The target is a bacterial TIGR00725 family protein.

Target sequence: MPNVARRKWKIGVMGSASGPTIRDPRARRLAFDLGRAIAGAGCICVTGACPGLPDRAAAGARRAGGFVFGVSPAFSLREHLEIYGSPVSQYDMLLFSGMGLMERDIVNIRSADGIVVVGGGMGTLNEFTVAFEEQKPVGVLTGTGGISDHVEEILAFCRRSAPPDRLLLDSDPRRLVRRLLAVVRRFSPPVRESDIGGEKEESLRMRFEAKSRLQQRRHKQRVGRTTERESR

Starting minibinder sequence: MSDILNAASKALSSAFSSLDPDDRPDHIDIIELEDGDLMFVLYNKNGRALDSVVIRKAREAEVIVLRNGEPPPNERFVS

A model of the two together, with the target as the first chain:
């Protein structure tokens, strides 16, 4: 079967969840515009489902009609809301990982096809470090304060050089997303047929066919008798 | 979140919370299938696909959980 499935590119947004940066109007506008740019490029916006600048990016992506996915440290919606004080309103889907803050970050970063860093303190530096060491394509939205304005200094101190085709610094959210996606497309593996398998595809096809027959029966006449299972 | 997406969140979270030490989920991919359905695939650290959750976009939204390593009942799936 020709491969008709395609990967939806996931752009993770990592950034300040607390502190003064999350109230800075400029950083908030840039994060919101970043989210709009992610959605506008046809990408899924992924965050750690935390408050602050990542939630602003989620809001921007949602405003632009994009799909917003969050990976929560909590085991459940109740824990997410009550223990972590984390938002829900911008998300189309939340994964309740139950891993806690830092372990969740590793899964979130590994799941993203590219990462954008905004603002940031120690937690964001940790996320940047994980993304860098995992060799993820990383964009840094400069002008947002915090570690985002000091990434090259941090790397120089650590005697590391930025691979120019995997670490991108830009103050313009739309341009940054365009440049990052070009890198993402070069380094992303193809969708494997085993991941979508013949059995999985056939199961989906069978359920589609059964549903269509039920709808056809309803259009033709009022149903007084059973809806039969579709079988081959 | 809509009722369908809330159900999808619960299904994916339940699959993720099944913590087999030998097959812990390491990362998630999202694959757009024919007709715009989204398939969330859990992977272990070696890149082997684990459970998946499918959100139907082209028809009435529906959540389907596909269990790798445990074949579905024959009457429901043709192999």
């Amino acid at each position: 079967m020709p491969n008709v499935a395609r990967r939806k590119w996931k752009i993770g947004v990592m950034g300040s969840a607390s502190g003064p940066t999350i109230r800075d109007p400029r950083a908030r506008r840039l994060a919101f515009d970043l989210g709009r740019a992610i959605a506008g490029a046809g990408c899924i916006c992924v965050t750690g489902a935390c408050p602050g600048l990542p939630d602003r990016a989620a809001a921007g992506a949602r405003r632009a009609g994009g799909f917003v996915f969050g990976v929560s440290p909590a085991f459940s919606l109740r824990e997410h809301l009550e223990i972590y004080g984390s938002p829900v309103s911008q998300y189309d889907m939340l994964l309740f990982s139950g891993m806690g803050l830092m372990e969740r970050d590793i899964v979130n970063i590994r799941s993203a096809d590219g990462i954008v860093v905004v603002g940031g303190g120690m937690g964001t530096l940790n996320e940047f470090t994980v993304a860098f060491e995992e060799q993820k394509p990383v964009g840094v939205l400069t002008g947002t304060g915090g570690i985002s304005d000091h990434v090259e200094e941090i790397l120089a101190f650590c005697r590391r050089s930025a691979p120019p085709d995997r670490l991108l610094l830009d103050s313009d959210p739309r341009r940054l997303v365009r440049r990052l996606l070009a890198v993402v497309r070069r380094f992303s593996p193809p969708v494997r047929e085993s991941d979508i398998g013949g059995e999985k595809e056939e199961s989906l096809r069978m359920r589609f066919e059964a549903k269509s027959r039920l709808q056809q029966r309803r259009h033709k006449q009022r149903v007084g008798r059973t809806t039969e299972r579709e079988s081959r | 979140m809509s009722d369908i997406l809330n159900a999808a969140s619960k299904a994916l979270s339940s699959a993720f919370s099944s913590l087999d030490p030998d097959d812990r989920p390491d990362h998630i991919d999202i694959i757009e299938l024919e007709d715009g359905d989204l398939m969330f695939v859990l992977y272990n650290k070696n890149g082997r696909a684990l459970d998946s959750v499918v959100i139907r976009k082209a028809r009435e939204a529906e959540v389907i959980v596909l269990r790798n390593g445990e074949p579905p009942p024959n009457e429901r799936f043709v192999s």

All structures and binding outcomes here are predictions from a modeled interface, not measurements.

## Mutant 1

Proline in place of Leu12, methionine in place of His27, aspartate in place of Glu32 and glutamate in place of Arg59 are predicted to impair binding severely. In the parent sequence, Leu12 rests against target Phe69, Met93 and Leu95, and Glu32 pairs with target Arg6. The mutant cannot be placed reliably, so disruption of the first helix by proline is only one plausible cause.

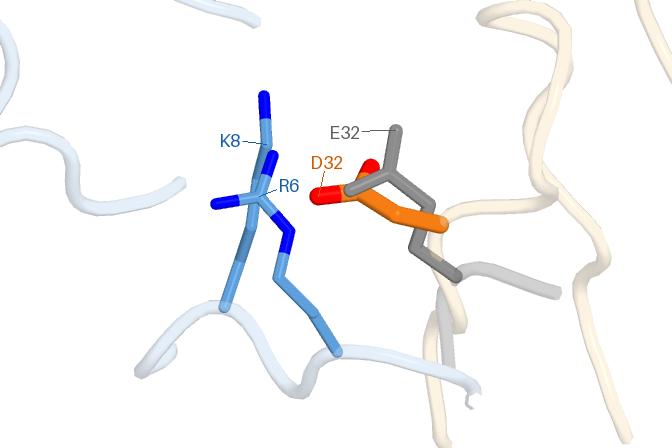
Aspartate (orange) in place of Glu32 (gray), with target Arg6 and Lys8 (blue). These views use one predicted model apiece and draw its polar contacts as dashes; some don't hold up in repeat predictions, and the text doesn't count them.

## Mutant 2

With isoleucine in place of Ser13, the design is expected to be a much weaker binder. Both side chains touch target Phe96, but only serine hydrogen-bonds to its backbone. The binder docks differently, suggesting that the hydroxyl helps position the helix.

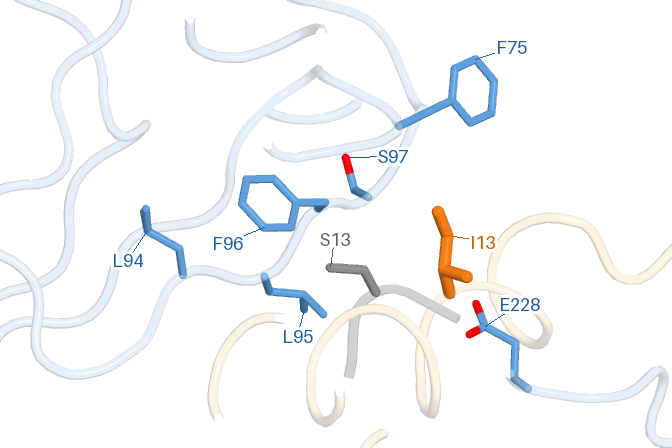
Isoleucine in place of Ser13, near target Phe96.

## Mutant 3

Valine in place of Ile28 and proline in place of Ala61 are predicted to improve binding, and this becomes the parent sequence. Residue 28, on the first strand, keeps its backbone hydrogen bond to target Ser111 but leaves Phe69 as the binder shifts. Proline makes no lasting contact and may stiffen its loop, but the contacts do not explain the gain.

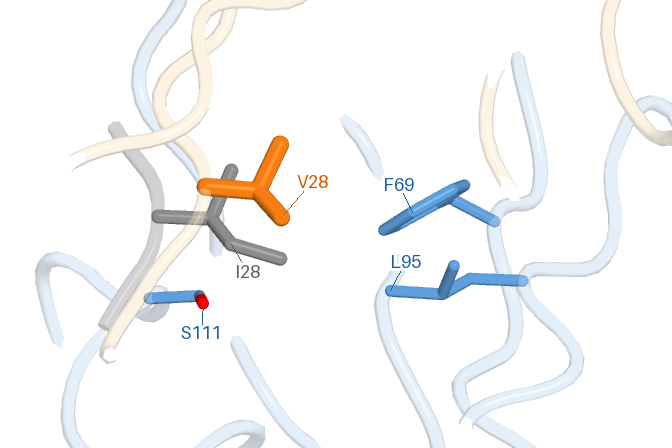
Valine in place of Ile28, near target Phe69 and Ser111.

## Mutant 4

Histidine in place of Phe16, valine in place of both Ile31 and Leu50, and tyrosine in place of Glu75 rank far worse. Phe16 lies against target Leu95, Ser97, Met99 and Val107. Histidine retains only Ser97 and adds a hydrogen bond to the target's Phe96 backbone, probably a poor exchange for nonpolar burial.

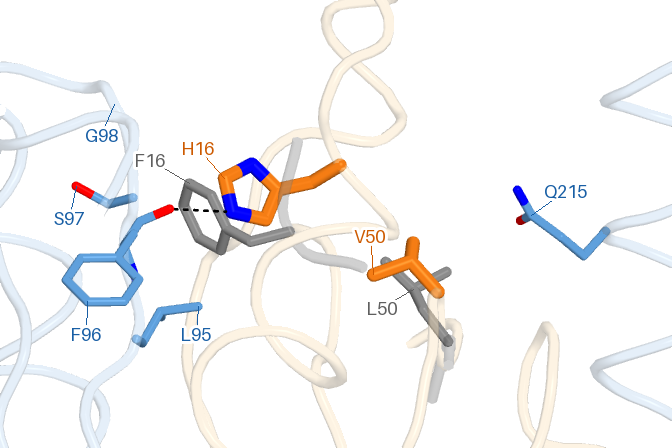
Histidine in place of Phe16 and valine in place of Leu50, with target Phe96, Ser97 and Gln215.

## Mutant 5

Aspartate in place of Glu60 is predicted to boost binding and is kept. The loop glutamate only grazes target Gln215, and aspartate has no stable partner. The benefit may be indirect: the binder shifts, bringing Ile31 onto target Leu204, and Glu34 and Asp35 onto target Phe208.

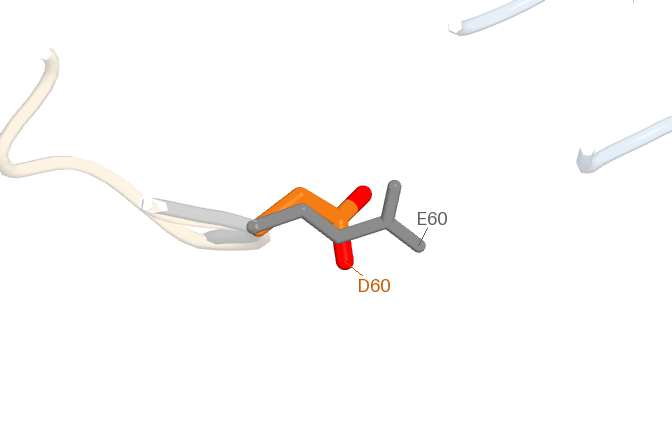
Aspartate in place of Glu60, with no target residue nearby.

## Mutant 6

Glutamate in place of both Leu66 and Phe77 is predicted to diminish binding sharply. Leu66 packs against target Arg207 and Phe77 against target Arg217. Despite their complementary charge, neither glutamate forms a salt bridge, and the packing largely disappears. These arginines seem to serve here as surfaces for nonpolar side chains.

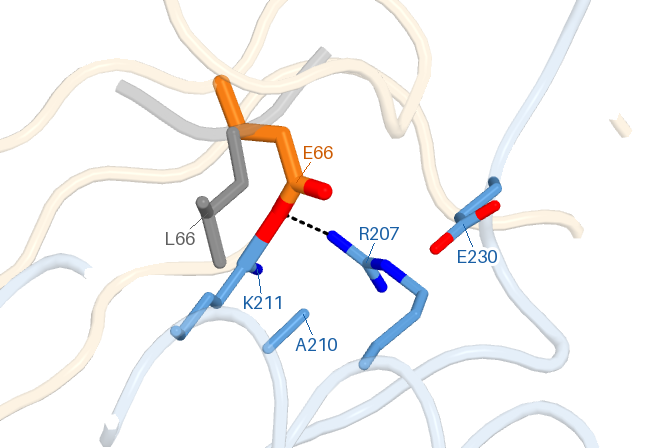
Glutamate in place of Leu66, near target Arg207 and Lys211.

## Mutant 7

Glutamine in place of Leu50 ranks worse. This third-strand position loses its backbone hydrogen bond to target Arg207, and contacts elsewhere with target Leu204 and Phe208 lapse. Leucine may help hold the strand in position.

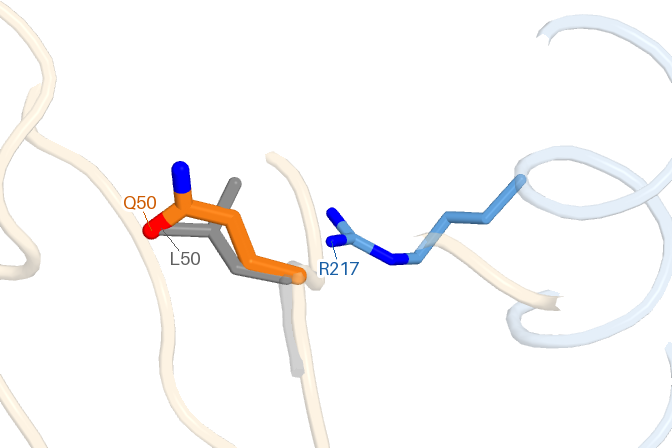
Glutamine in place of Leu50, with target Arg217.

## Mutant 8

Lysine in place of Met39 is predicted to impair binding. Methionine, on the second strand, lies against target Arg207, whereas lysine bonds to the backbone of target Asp195 in a shifted complex. A positive charge is probably unwelcome beside the arginine.

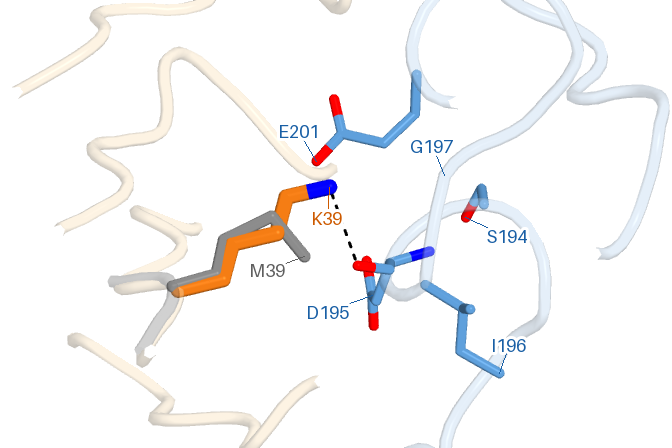
Lysine in place of Met39, near target Asp195 and Ile196.

## Mutant 9

With glutamate in place of Ile31, threonine in place of both Val54 and Ile64, and tyrosine in place of Ile55, the mutant is expected to be a far weaker binder. Residue 31 gives up target Ala5 and Leu204, and residue 55 moves from target Met93 to Phe67. Both threonines lose target Lys211, and residue 64 also loses Leu214 and Gln215. Reduced nonpolar packing along this target helix is a likely cause.

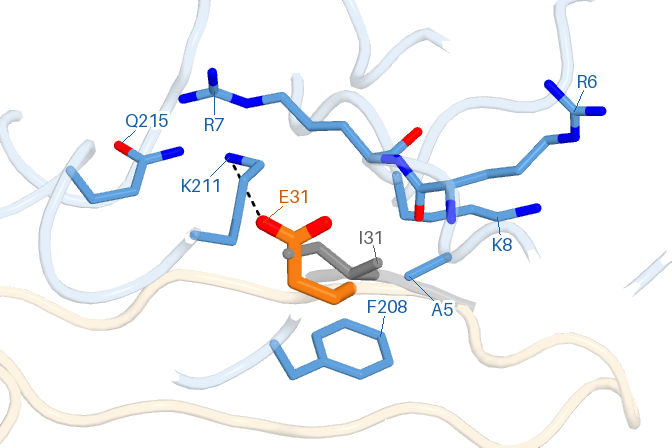
Glutamate in place of Ile31, near target Ala5 and Arg6.

## Mutant 10

Glycine in place of Pro72 and isoleucine in place of Val78 rank worse. Neither loop position holds the target before or after, so direct contacts offer no explanation. Glycine may loosen the loop.

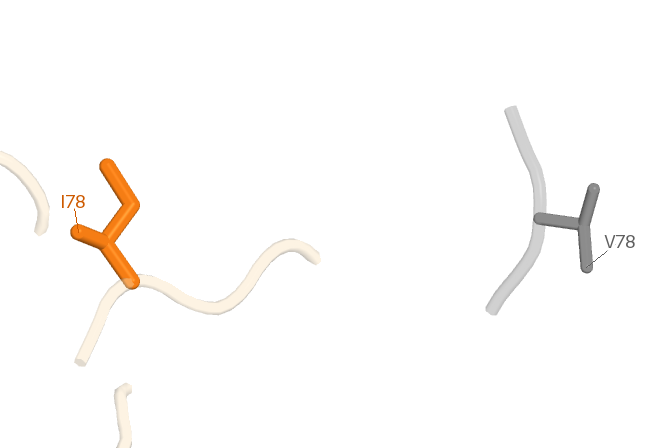
Isoleucine in place of Val78, with no target residue nearby.

## Mutant 11

Asparagine in place of Leu5, valine in place of Ile31, leucine in place of Ile55 and alanine in place of Ser79 are predicted to improve binding, and all four join the parent sequence. Asn5 still touches target Asp92 and adds a hydrogen bond to its backbone. Val31 keeps target Ala5 but releases Leu204, Leu55 moves from target Met93 to Phe67, and residue 79 remains free. The new bond may help, but no substitution can be credited alone.

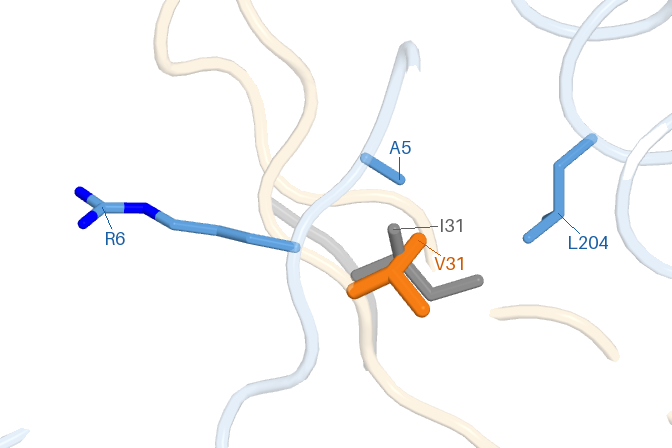
Valine in place of Ile31, near target Ala5 and Leu204.

## Mutant 12

Leucine in place of both Ala8 and Ala49, threonine in place of Ser9 and glutamate in place of Arg56 rank far worse. Residues 8 and 9 keep target Met93 and Leu94, Leu49 reaches target Arg207, and Glu56 removes a like charge beside target Lys211. These apparently harmless changes do not explain the result, although losses elsewhere, including Ile30 against target Phe69, may contribute.

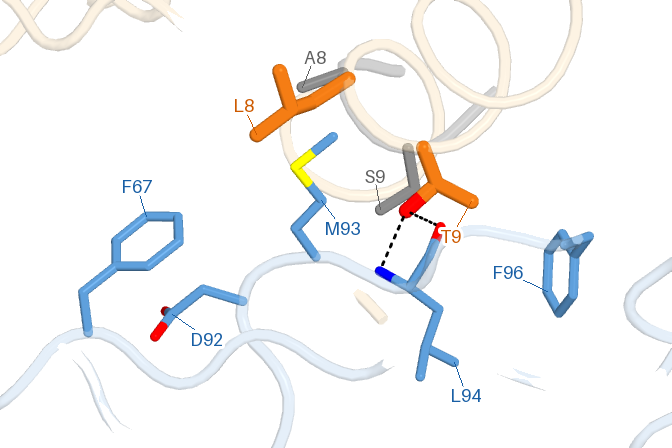
Threonine in place of Ser9 and leucine in place of Ala8, near target Met93 and Leu94.

## Mutant 13

Tryptophan in place of Val31, asparagine in place of Leu38, phenylalanine in place of Ala49 and histidine in place of Arg56 are predicted to diminish binding greatly. Trp31 spreads over target Ala5, Arg6 and Arg7, but Asn38 scarcely reaches target Phe67, and residue 56 loses its bond to target Gln215. Added bulk and lost packing may together account for the different docking.

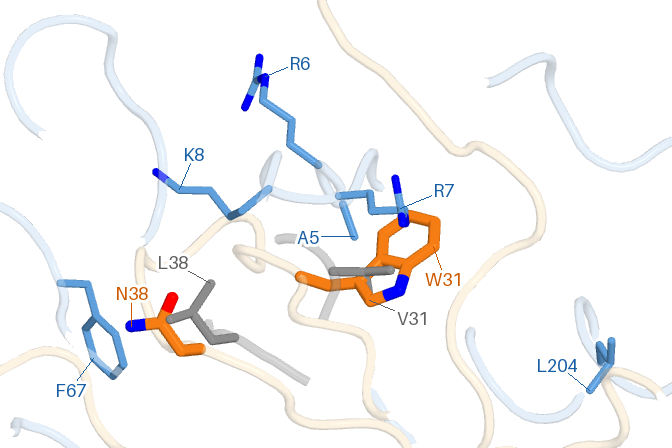
Tryptophan in place of Val31 and asparagine in place of Leu38, with target Ala5, Arg6 and Phe67.

## Mutant 14

Aspartate in place of Glu32, methionine in place of Leu33, asparagine in place of Glu34 and glutamate in place of Asp37 are expected to give a weaker binder. Asp32 keeps its backbone bond to target Arg6 but loses the salt bridge, presumably for lack of reach. Asn34 loses backbone pairing with target Val4, and Glu37 the bond to target Gln215. Met33 adds a contact with target Lys211, apparently without compensating.

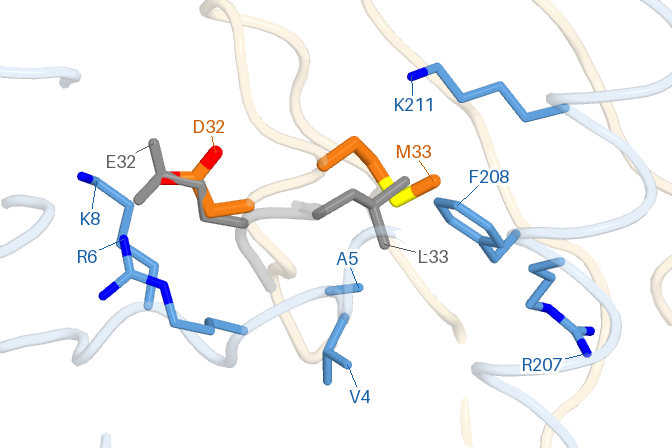
Aspartate in place of Glu32 and methionine in place of Leu33, with target Arg6, Phe208 and Lys211.

## Mutant 15

Isoleucine in place of both Val28 and Val31, phenylalanine in place of Tyr43 and alanine in place of Pro61 rank far worse. Three of these restore starting residues. Residue 28 keeps its partners, but Ile31 moves from target Ala5 to Ile196, and residue 43 leaves target Lys200. The shifted binder also loses packing on target Phe208, which may explain part of the decline.

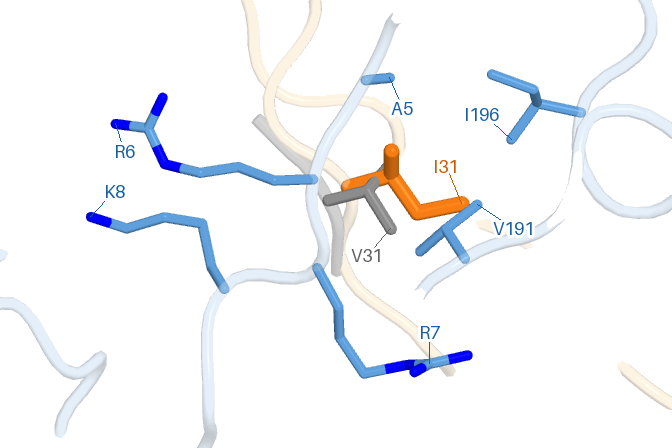
Isoleucine in place of Val31, with target Ala5 and Ile196.

## Mutant 16

Tryptophan in place of both Leu12 and Phe40, phenylalanine in place of Ser13 and tyrosine in place of Ser52 are predicted to impair binding severely. The larger rings find contacts in a different docking, but the serine hydrogen bonds to target Phe96 and Arg207 vanish. The original arrangement probably cannot accommodate so much bulk.

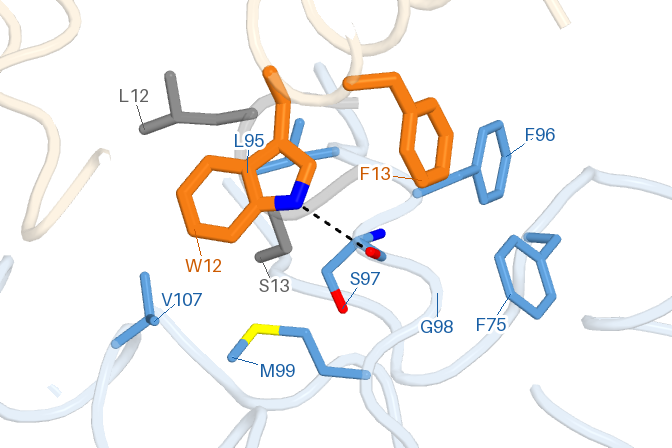
Tryptophan in place of Leu12 and phenylalanine in place of Ser13, near target Leu95, Phe96 and Met99.

## Mutant 17

With leucine in place of both Phe40 and Val63, the design ranks worse. Leu40 retains target Phe69 and Met93 but misses Phe67, suggesting that the ring better spans this patch. Residue 63 also loses its backbone bond to target Arg218, so either substitution could be responsible.

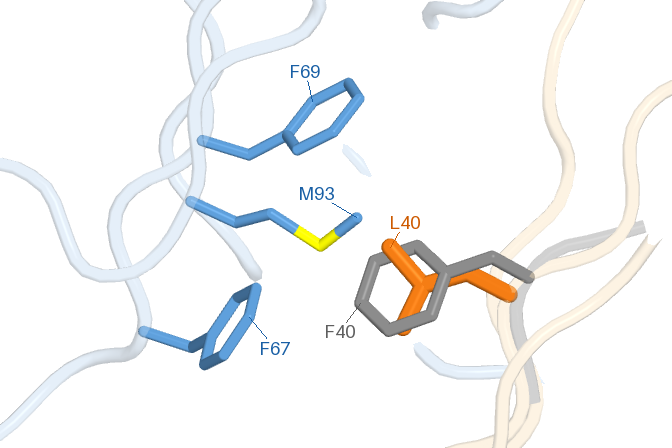
Leucine in place of Phe40, near target Phe67, Phe69 and Met93.

## What the predictions favor

The best design is mutant 11, which also carries the substitutions of mutants 3 and 5. Its interface is modeled with confidence, and it is expected to be a much stronger binder than the start.

Final sequence: MSDINNAASKALSSAFSSLDPDDRPDHVDIVELEDGDLMFVLYNKNGRALDSVVLRKARDPEVIVLRNGEPPPNERFVA

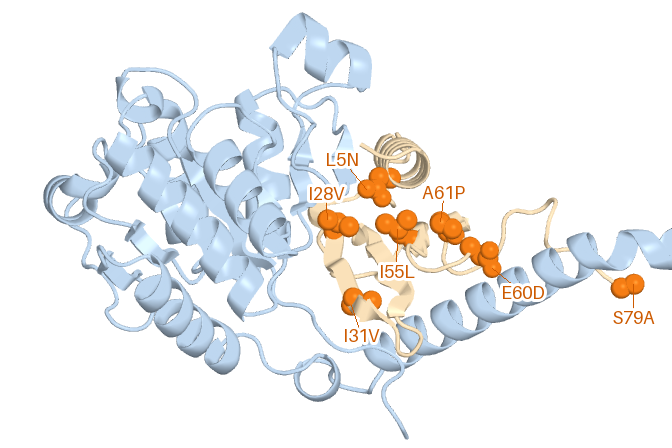
The final complex, with the target pale blue, the binder pale orange and side chains that differ from the start as orange spheres.

The predictions favor a nonpolar center, with binder Leu12, Phe16, Leu38 and Phe40 covering target Phe67, Phe69, Met93, Leu95 and Val107. Beside it, small polar side chains at binder positions 5, 9 and 13 bond to the target backbone, with the clearest evidence for Ser13. On the first strand, the best design has compact valines at 28 and 31, and a glutamate at 32 long enough to pair with target Arg6.

Along the target helix bearing Arg207 and Lys211, the predictions prefer nonpolar residues at binder positions 39, 50, 54, 64 and 66, even though that surface is charged. Aspartate is preferred to glutamate at loop position 60, apparently for indirect reasons. The changes to avoid are proline within the first helix, oversized rings at the center and polar replacements for packing residues, although preferences drawn from combined substitutions remain tentative.